Nanobody substitutions against an antitoxin helix-turn-helix domain

An isoleucine stood out on the helical face of the target, surrounded by alanines, a glycine and leucines, with charged and polar side chains farther out. The target was an antitoxin Xre-like helix-turn-helix domain-containing protein from Gammaproteobacteria, and the binder was a nanobody of 121 residues.

Target sequence: MYNQDVTARRGIAQLALKGFFNMASRWQLTRPEAMTLLGLTATSTYANWKNGKTGTIPRDTLERISYLLNIDDSLRAYLPTDTAIIQRLRHPQTPHEKSTSFIERMLQGNVIDIYLVQQELLQHGEQARKQAG

Starting nanobody: QVQLVESGGGLVQPGGSLRLSCAASGFISPNYSDNWVRQPPGKGLEWVSGIEPRDDYDTYADSVEGRFTIIRDNDKKMVYLQMTSLKTEDTAVYYCARYSILTGKGKPDHEGQGTQVTVSS

Numbering ran sequentially along each chain, not by an antibody scheme. All structures were predicted and all binding outcomes inferred from them; nothing was measured.

In the starting design, which served as the first lead, binder W47, Y99, I101 and L102 lay against the target helices. Binder N31 hydrogen-bonded to target S66 and N70, while binder D55 formed a salt bridge with target R26.

Trial 1. The substitution Y57D was predicted to outperform the starting design by a wide margin. The binder's tyrosine had rested against target K18. Aspartate kept that contact and added a hydrogen bond to target N22. A small, negatively charged side chain probably suited a spot between a positive lysine and an amide able to donate hydrogen bonds. This variant became the current lead.

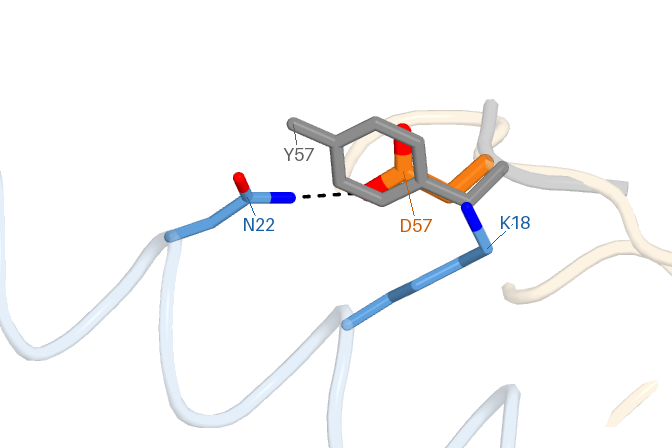
Binder Y57D beside target K18 and N22, with the old side chain in gray, the new one in orange and target residues in blue. These views use one predicted model apiece and draw its polar contacts as dashes; the discussion ignores those that don't recur across predictions.

Trial 2. Relative to the current lead, E52S with G104R made the predicted interaction stronger. Serine gave up most of the glutamate's contact with target L15. Glycine had only grazed target R9, whereas arginine sat near target R59, an ordinarily unfavorable pairing of like charges. Binder R54 also regained a salt bridge with target D73. Removing a charge from beside a leucine may have helped, but neither substitution was tested alone. Both were carried forward.

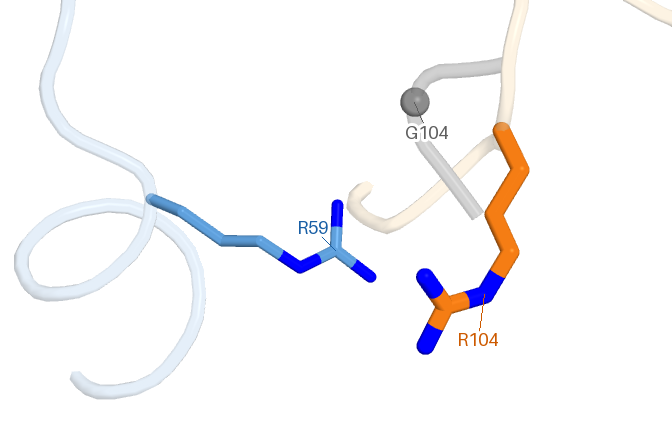
Binder G104R near target R59, with the old binder laid onto the new pose.

Trial 3. The variant with D57Y and Y99L showed poorer predicted binding than the current lead. The restored tyrosine lay across target K18, G19 and N22 and hydrogen-bonded to N22, but binder D55 lost its hold on target N22 and R26. Leucine at binder position 99 still reached target I12, though no longer A8. The bulky ring at 57 may have displaced D55, although the lost packing at 99 could also have contributed.

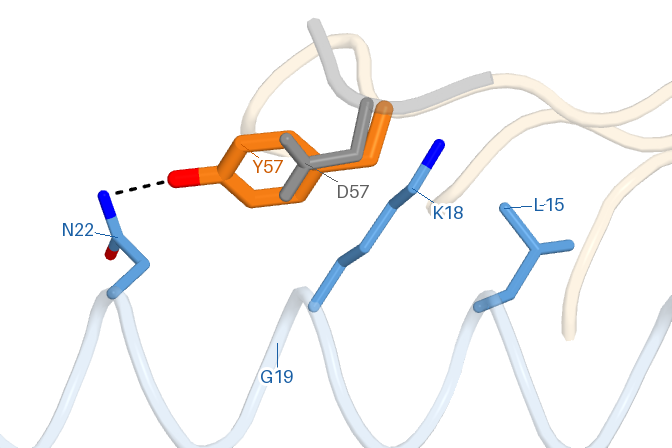
Binder D57Y among target L15, K18, G19 and N22.

Trial 4. Against the target, the form carrying N31L, R54N and Y99V was predicted to perform far worse than the current lead. In the lead, binder N31 hydrogen-bonded to target S66 and N70, binder R54 paired with target D73, and binder Y99 covered target A8 and I12. The variant could not be placed reliably, so its contacts were unknown. It had lost an amide, a positive charge and an aromatic ring, any of which could have mattered.

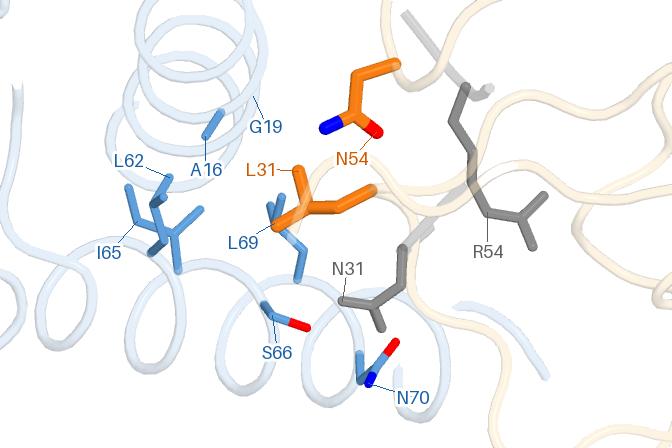
Binder N31L and R54N, with target residues including S66, L69 and N70.

Trial 5. The substitution K105D roughly matched the current lead in predicted binding. Lysine and aspartate alike only brushed target D5 and R9, and binder T103 picked up a backbone hydrogen bond to target R59. Tolerance of a full charge reversal suggested that position 105 was only loosely engaged. The lead was unchanged.

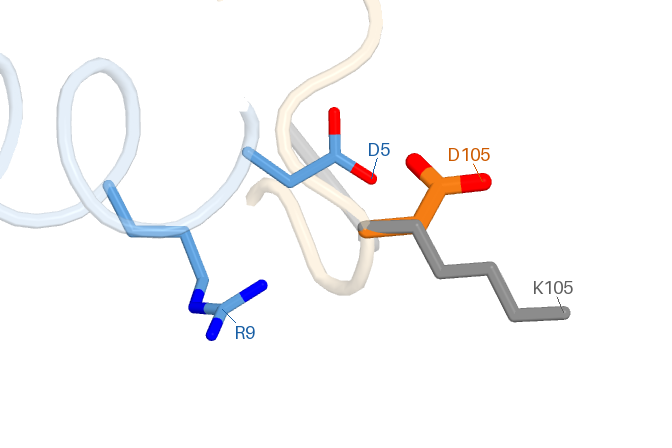
Binder K105D near target D5 and R9.

Trial 6. Relative to the current lead, D58T made the modelled interaction neither stronger nor weaker. Both residues hydrogen-bonded to target K18 through the binder's backbone, which plausibly explained why this exchange of side chains mattered little. A new backbone hydrogen bond from binder G106 to target D5 brought no evident benefit, and the substitution was not kept.

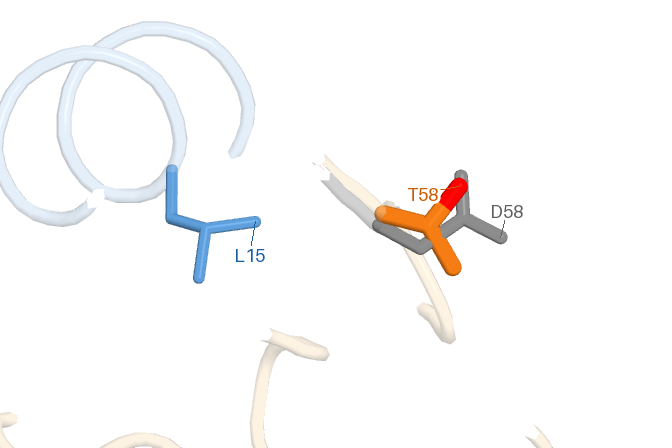
Binder D58T shown with target L15.

Trial 7. The variant combining D58T, T103S and K105D showed essentially unchanged predicted binding. Binder T58 preserved the backbone bond to target K18. Binder S103 made a backbone hydrogen bond to target R9, which threonine had only skimmed, and binder D105 retained a faint contact with target D5 alone. As in the two preceding trials, an extra backbone bond from this loop was not enough to displace the lead.

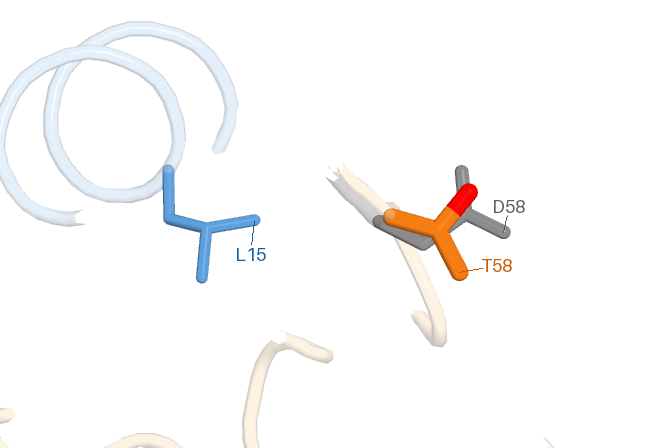
Binder D58T in the triple variant, shown with target L15.

Trial 8. The form with S33M and D57M was computed to perform worse than the current lead. Binder M33 pressed against target I12 and L15, which serine had hardly reached. Binder M57 lay against target K18 and N22, but the hydrogen bonds to N22 from both binder positions 57 and 55 disappeared. Added packing, here and elsewhere, apparently did not make up for the lost charge and polar bonds, though crowding at 33 was also possible.

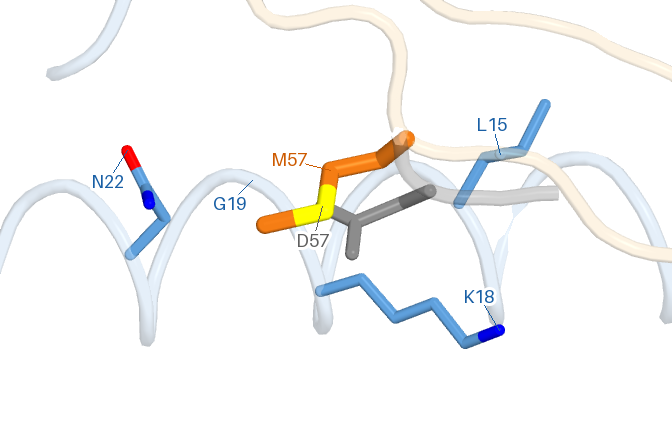
Binder D57M among target L15, K18, G19 and N22.

Trial 9. The substitution L102V underperformed the current lead in the predictions. The binder's leucine had nestled among target R59, L62, E63 and S66, with a backbone hydrogen bond to R59. Valine kept only the contact with E63. Shorter by one carbon and branched nearer the backbone, it probably could not fill the same space. New contacts from binder L45 and P108 to target Y2 did not compensate.

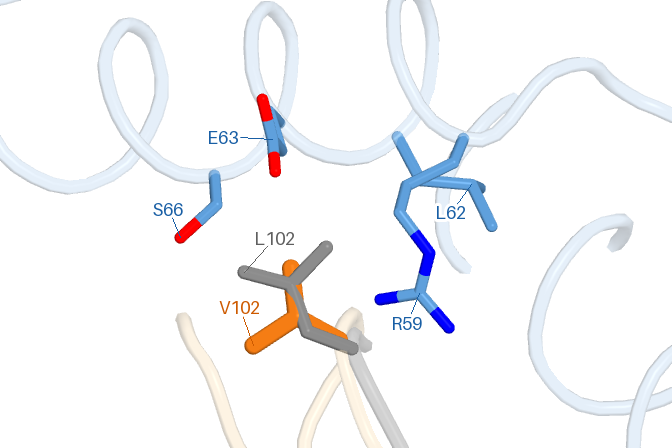
Binder L102V among target R59, L62, E63 and S66.

Trial 10. Relative to the current lead, S33G, D57S and L102I together made the predicted interaction far weaker. Binder G33 had only a glancing contact with target L15. Binder S57 kept the aspartate's contacts with target K18 and N22 but lacked its charge. Binder I102 held target L62 and E63 while losing R59 and S66, and binder I101 slipped off target L62. Altered branching at 102 and lost charge at 57 were both plausible causes, and the trial did not separate them.

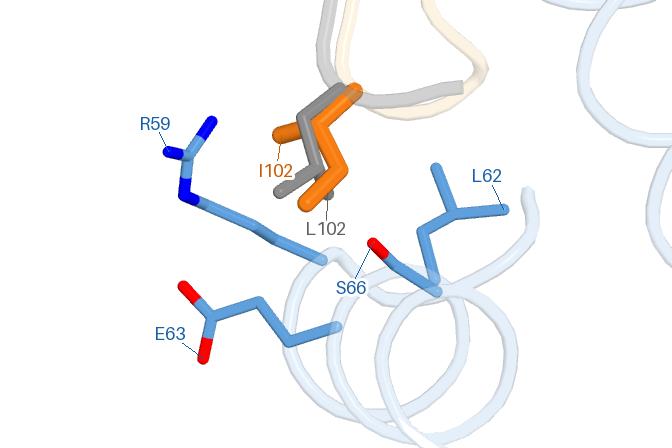
Binder L102I among target R59, L62, E63 and S66.

Trial 11. The P30T variant showed poorer computed binding than the current lead. Proline had leaned on target L69 and D73. Threonine stayed against D73 and hydrogen-bonded to it, but let go of L69. The nonpolar contact was probably worth more than the new bond, since polar groups must shed water before they can pair.

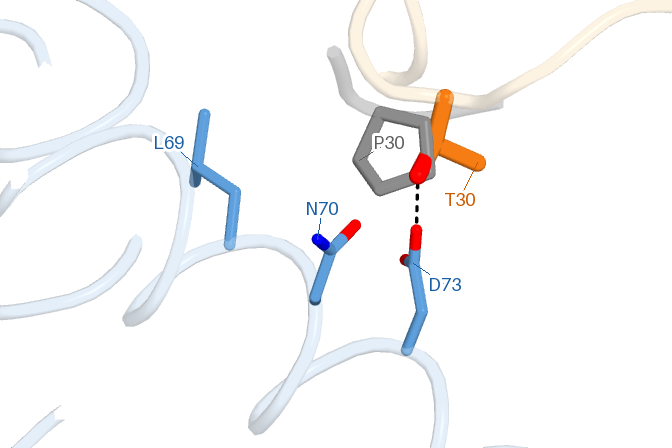
Binder P30T beside target L69, N70 and D73.

Trial 12. Against the target, the N35Y form was predicted to perform far worse than the current lead. Asparagine had only grazed target I12, tyrosine only grazed target A8, and binder I101 gained a contact with target S66. These contacts did not explain so large a loss, though the ring may have been too bulky for its surroundings in the nanobody.

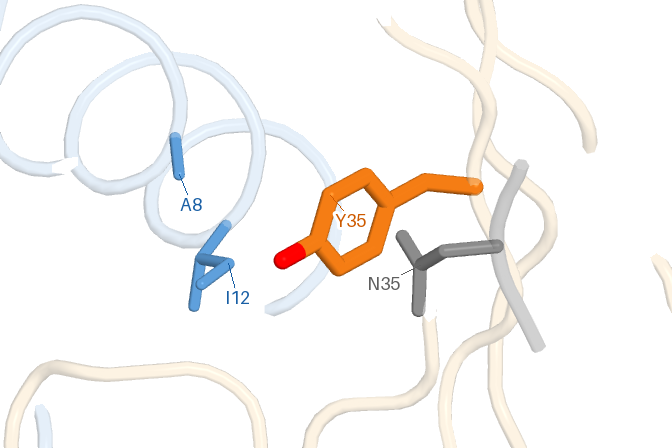
Binder N35Y near target A8 and I12.

Trial 13. The pair S33Y and D57N was predicted to underperform the current lead. Binder Y33 covered target I12, L15 and A16, much more than serine had. Binder N57 stayed against target K18 but lacked both the charge and the hydrogen bond to target N22. Among several shifts elsewhere, binder R54 lost its salt bridge with target D73, and binder W47 left target G11. As in trial 8, bulk at 33 came with loss of D57, so neither could be singled out.

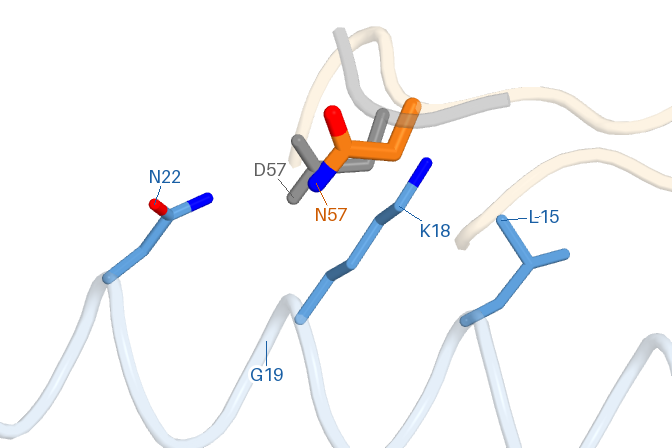
Binder D57N among target L15, K18, G19 and N22.

Trial 14. Relative to the current lead, D55W, I101T and L102N made the modelled interaction far weaker. Tryptophan spread over target G19, N22, M23 and R26 but forfeited the aspartate's hydrogen bond and salt bridge. Binder T101 scarcely reached target A16 and L62, where isoleucine had packed, and binder N102 retained only target L62. The set seemed mismatched twice over, with a large ring at a polar site and polar groups on a largely nonpolar one.

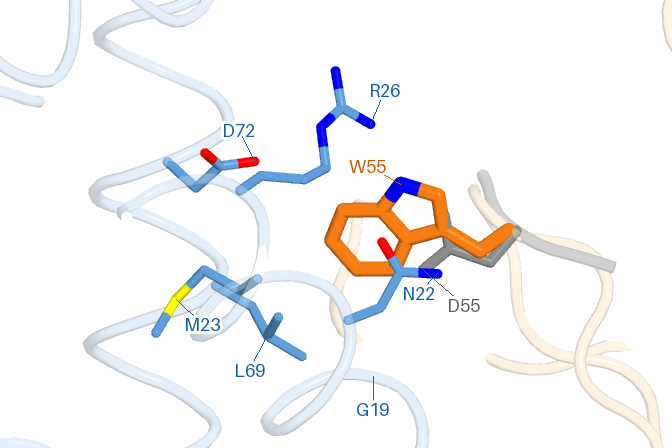
Binder D55W, with target residues including G19, N22, M23 and R26.

Trial 15. The variant with P30A and D58T showed about the same predicted binding as the current lead. Alanine kept the contact with target L69 and made a backbone hydrogen bond to target D73, while binder T58 again preserved the backbone bond to target K18. Set beside trial 11, this suggested that touching L69 mattered more than the proline ring itself. Neither substitution was kept.

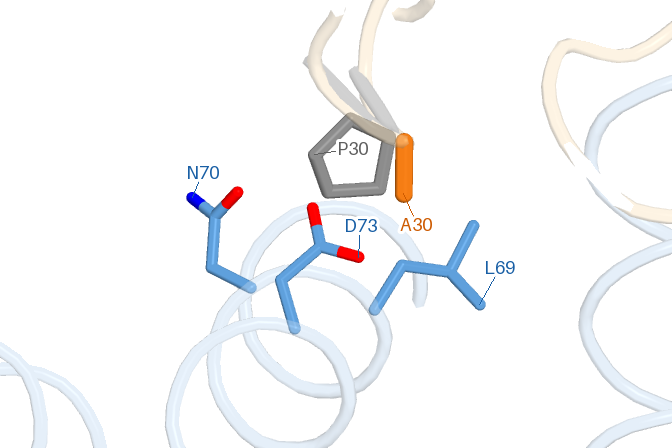
Binder P30A beside target L69, N70 and D73.

Trial 16. The form carrying F27N, S100H and K105D was predicted to perform better than the current lead. Binder position 27 had no lasting target contact before or after. Binder H100 brushed target I12, as serine had, and also S66, which binder L102 ceased to pack against. Binder position 105 stayed at the fringe of target D5 and R9. The contacts did not account for the gain, though the neutral result for K105D alone pointed toward the other two or the combination. All three were carried forward.

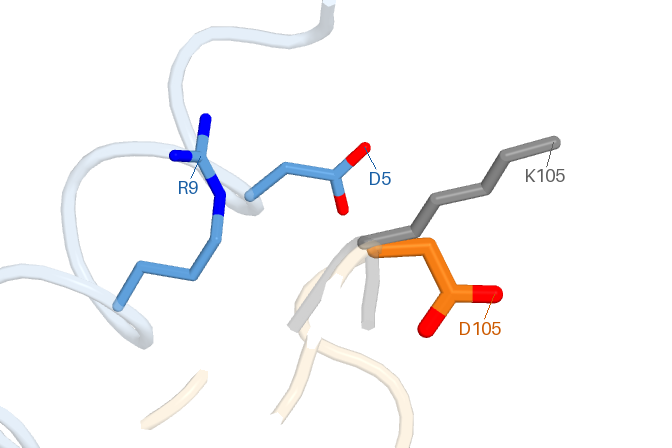
Binder K105D in the triple variant, near target D5 and R9.

Trial 17. The pair N31Y and D58F fell far short of the current lead in predicted binding. Binder Y31 hydrogen-bonded to target N70 and Q118 but lost the asparagine's bonds to the side chain and backbone of target S66. Binder F58 kept the backbone bond to target K18, while binder D55 lost its hydrogen bond to target N22. Disrupted bonding around S66 was a likely cause, but a cost from D58F could not be excluded.

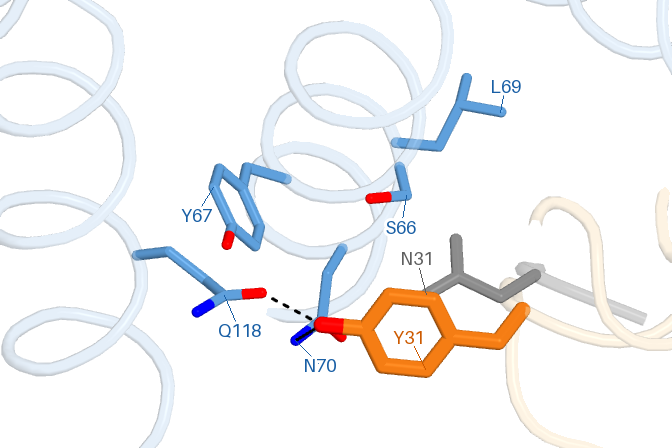
Binder N31Y, with target residues including S66, N70 and Q118.

The best design overall came from trial 16. It carried F27N, E52S, Y57D, S100H, G104R and K105D, and its predicted binding was far better than that of the start.

Final nanobody: QVQLVESGGGLVQPGGSLRLSCAASGNISPNYSDNWVRQPPGKGLEWVSGISPRDDDDTYADSVEGRFTIIRDNDKKMVYLQMTSLKTEDTAVYYCARYHILTRDGKPDHEGQGTQVTVSS

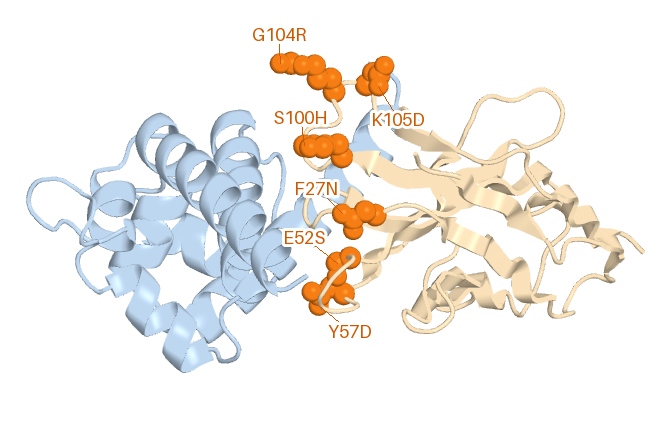
The whole final complex, with the target in pale blue, the binder in pale orange and side chains that differ from the start as orange spheres.

The predictions favored a nonpolar center with closely fitted polar groups around it. Binder W47, Y99 and I101 covered the target patch around A8, G11, I12 and A16. At binder position 102, leucine suited target R59, L62 and E63 better than valine did. At position 30, proline or alanine maintained the contact with target L69.

Among the polar positions, the clearest preference was for aspartate at binder 57, beside target K18 and N22. The favored designs also kept binder D55 against target N22 and R26, binder R54 against target D73, and binder N31 against target S66 and N70, although these three were only changed in combinations. Binder position 58 tolerated threonine, and 105 tolerated either charge.

The predictions disfavored tyrosine at binder 35, threonine at 30, and every variant that gave up D57 or L102. Larger side chains that added contact at the expense of established hydrogen bonds or salt bridges also belonged to designs expected to bind less well.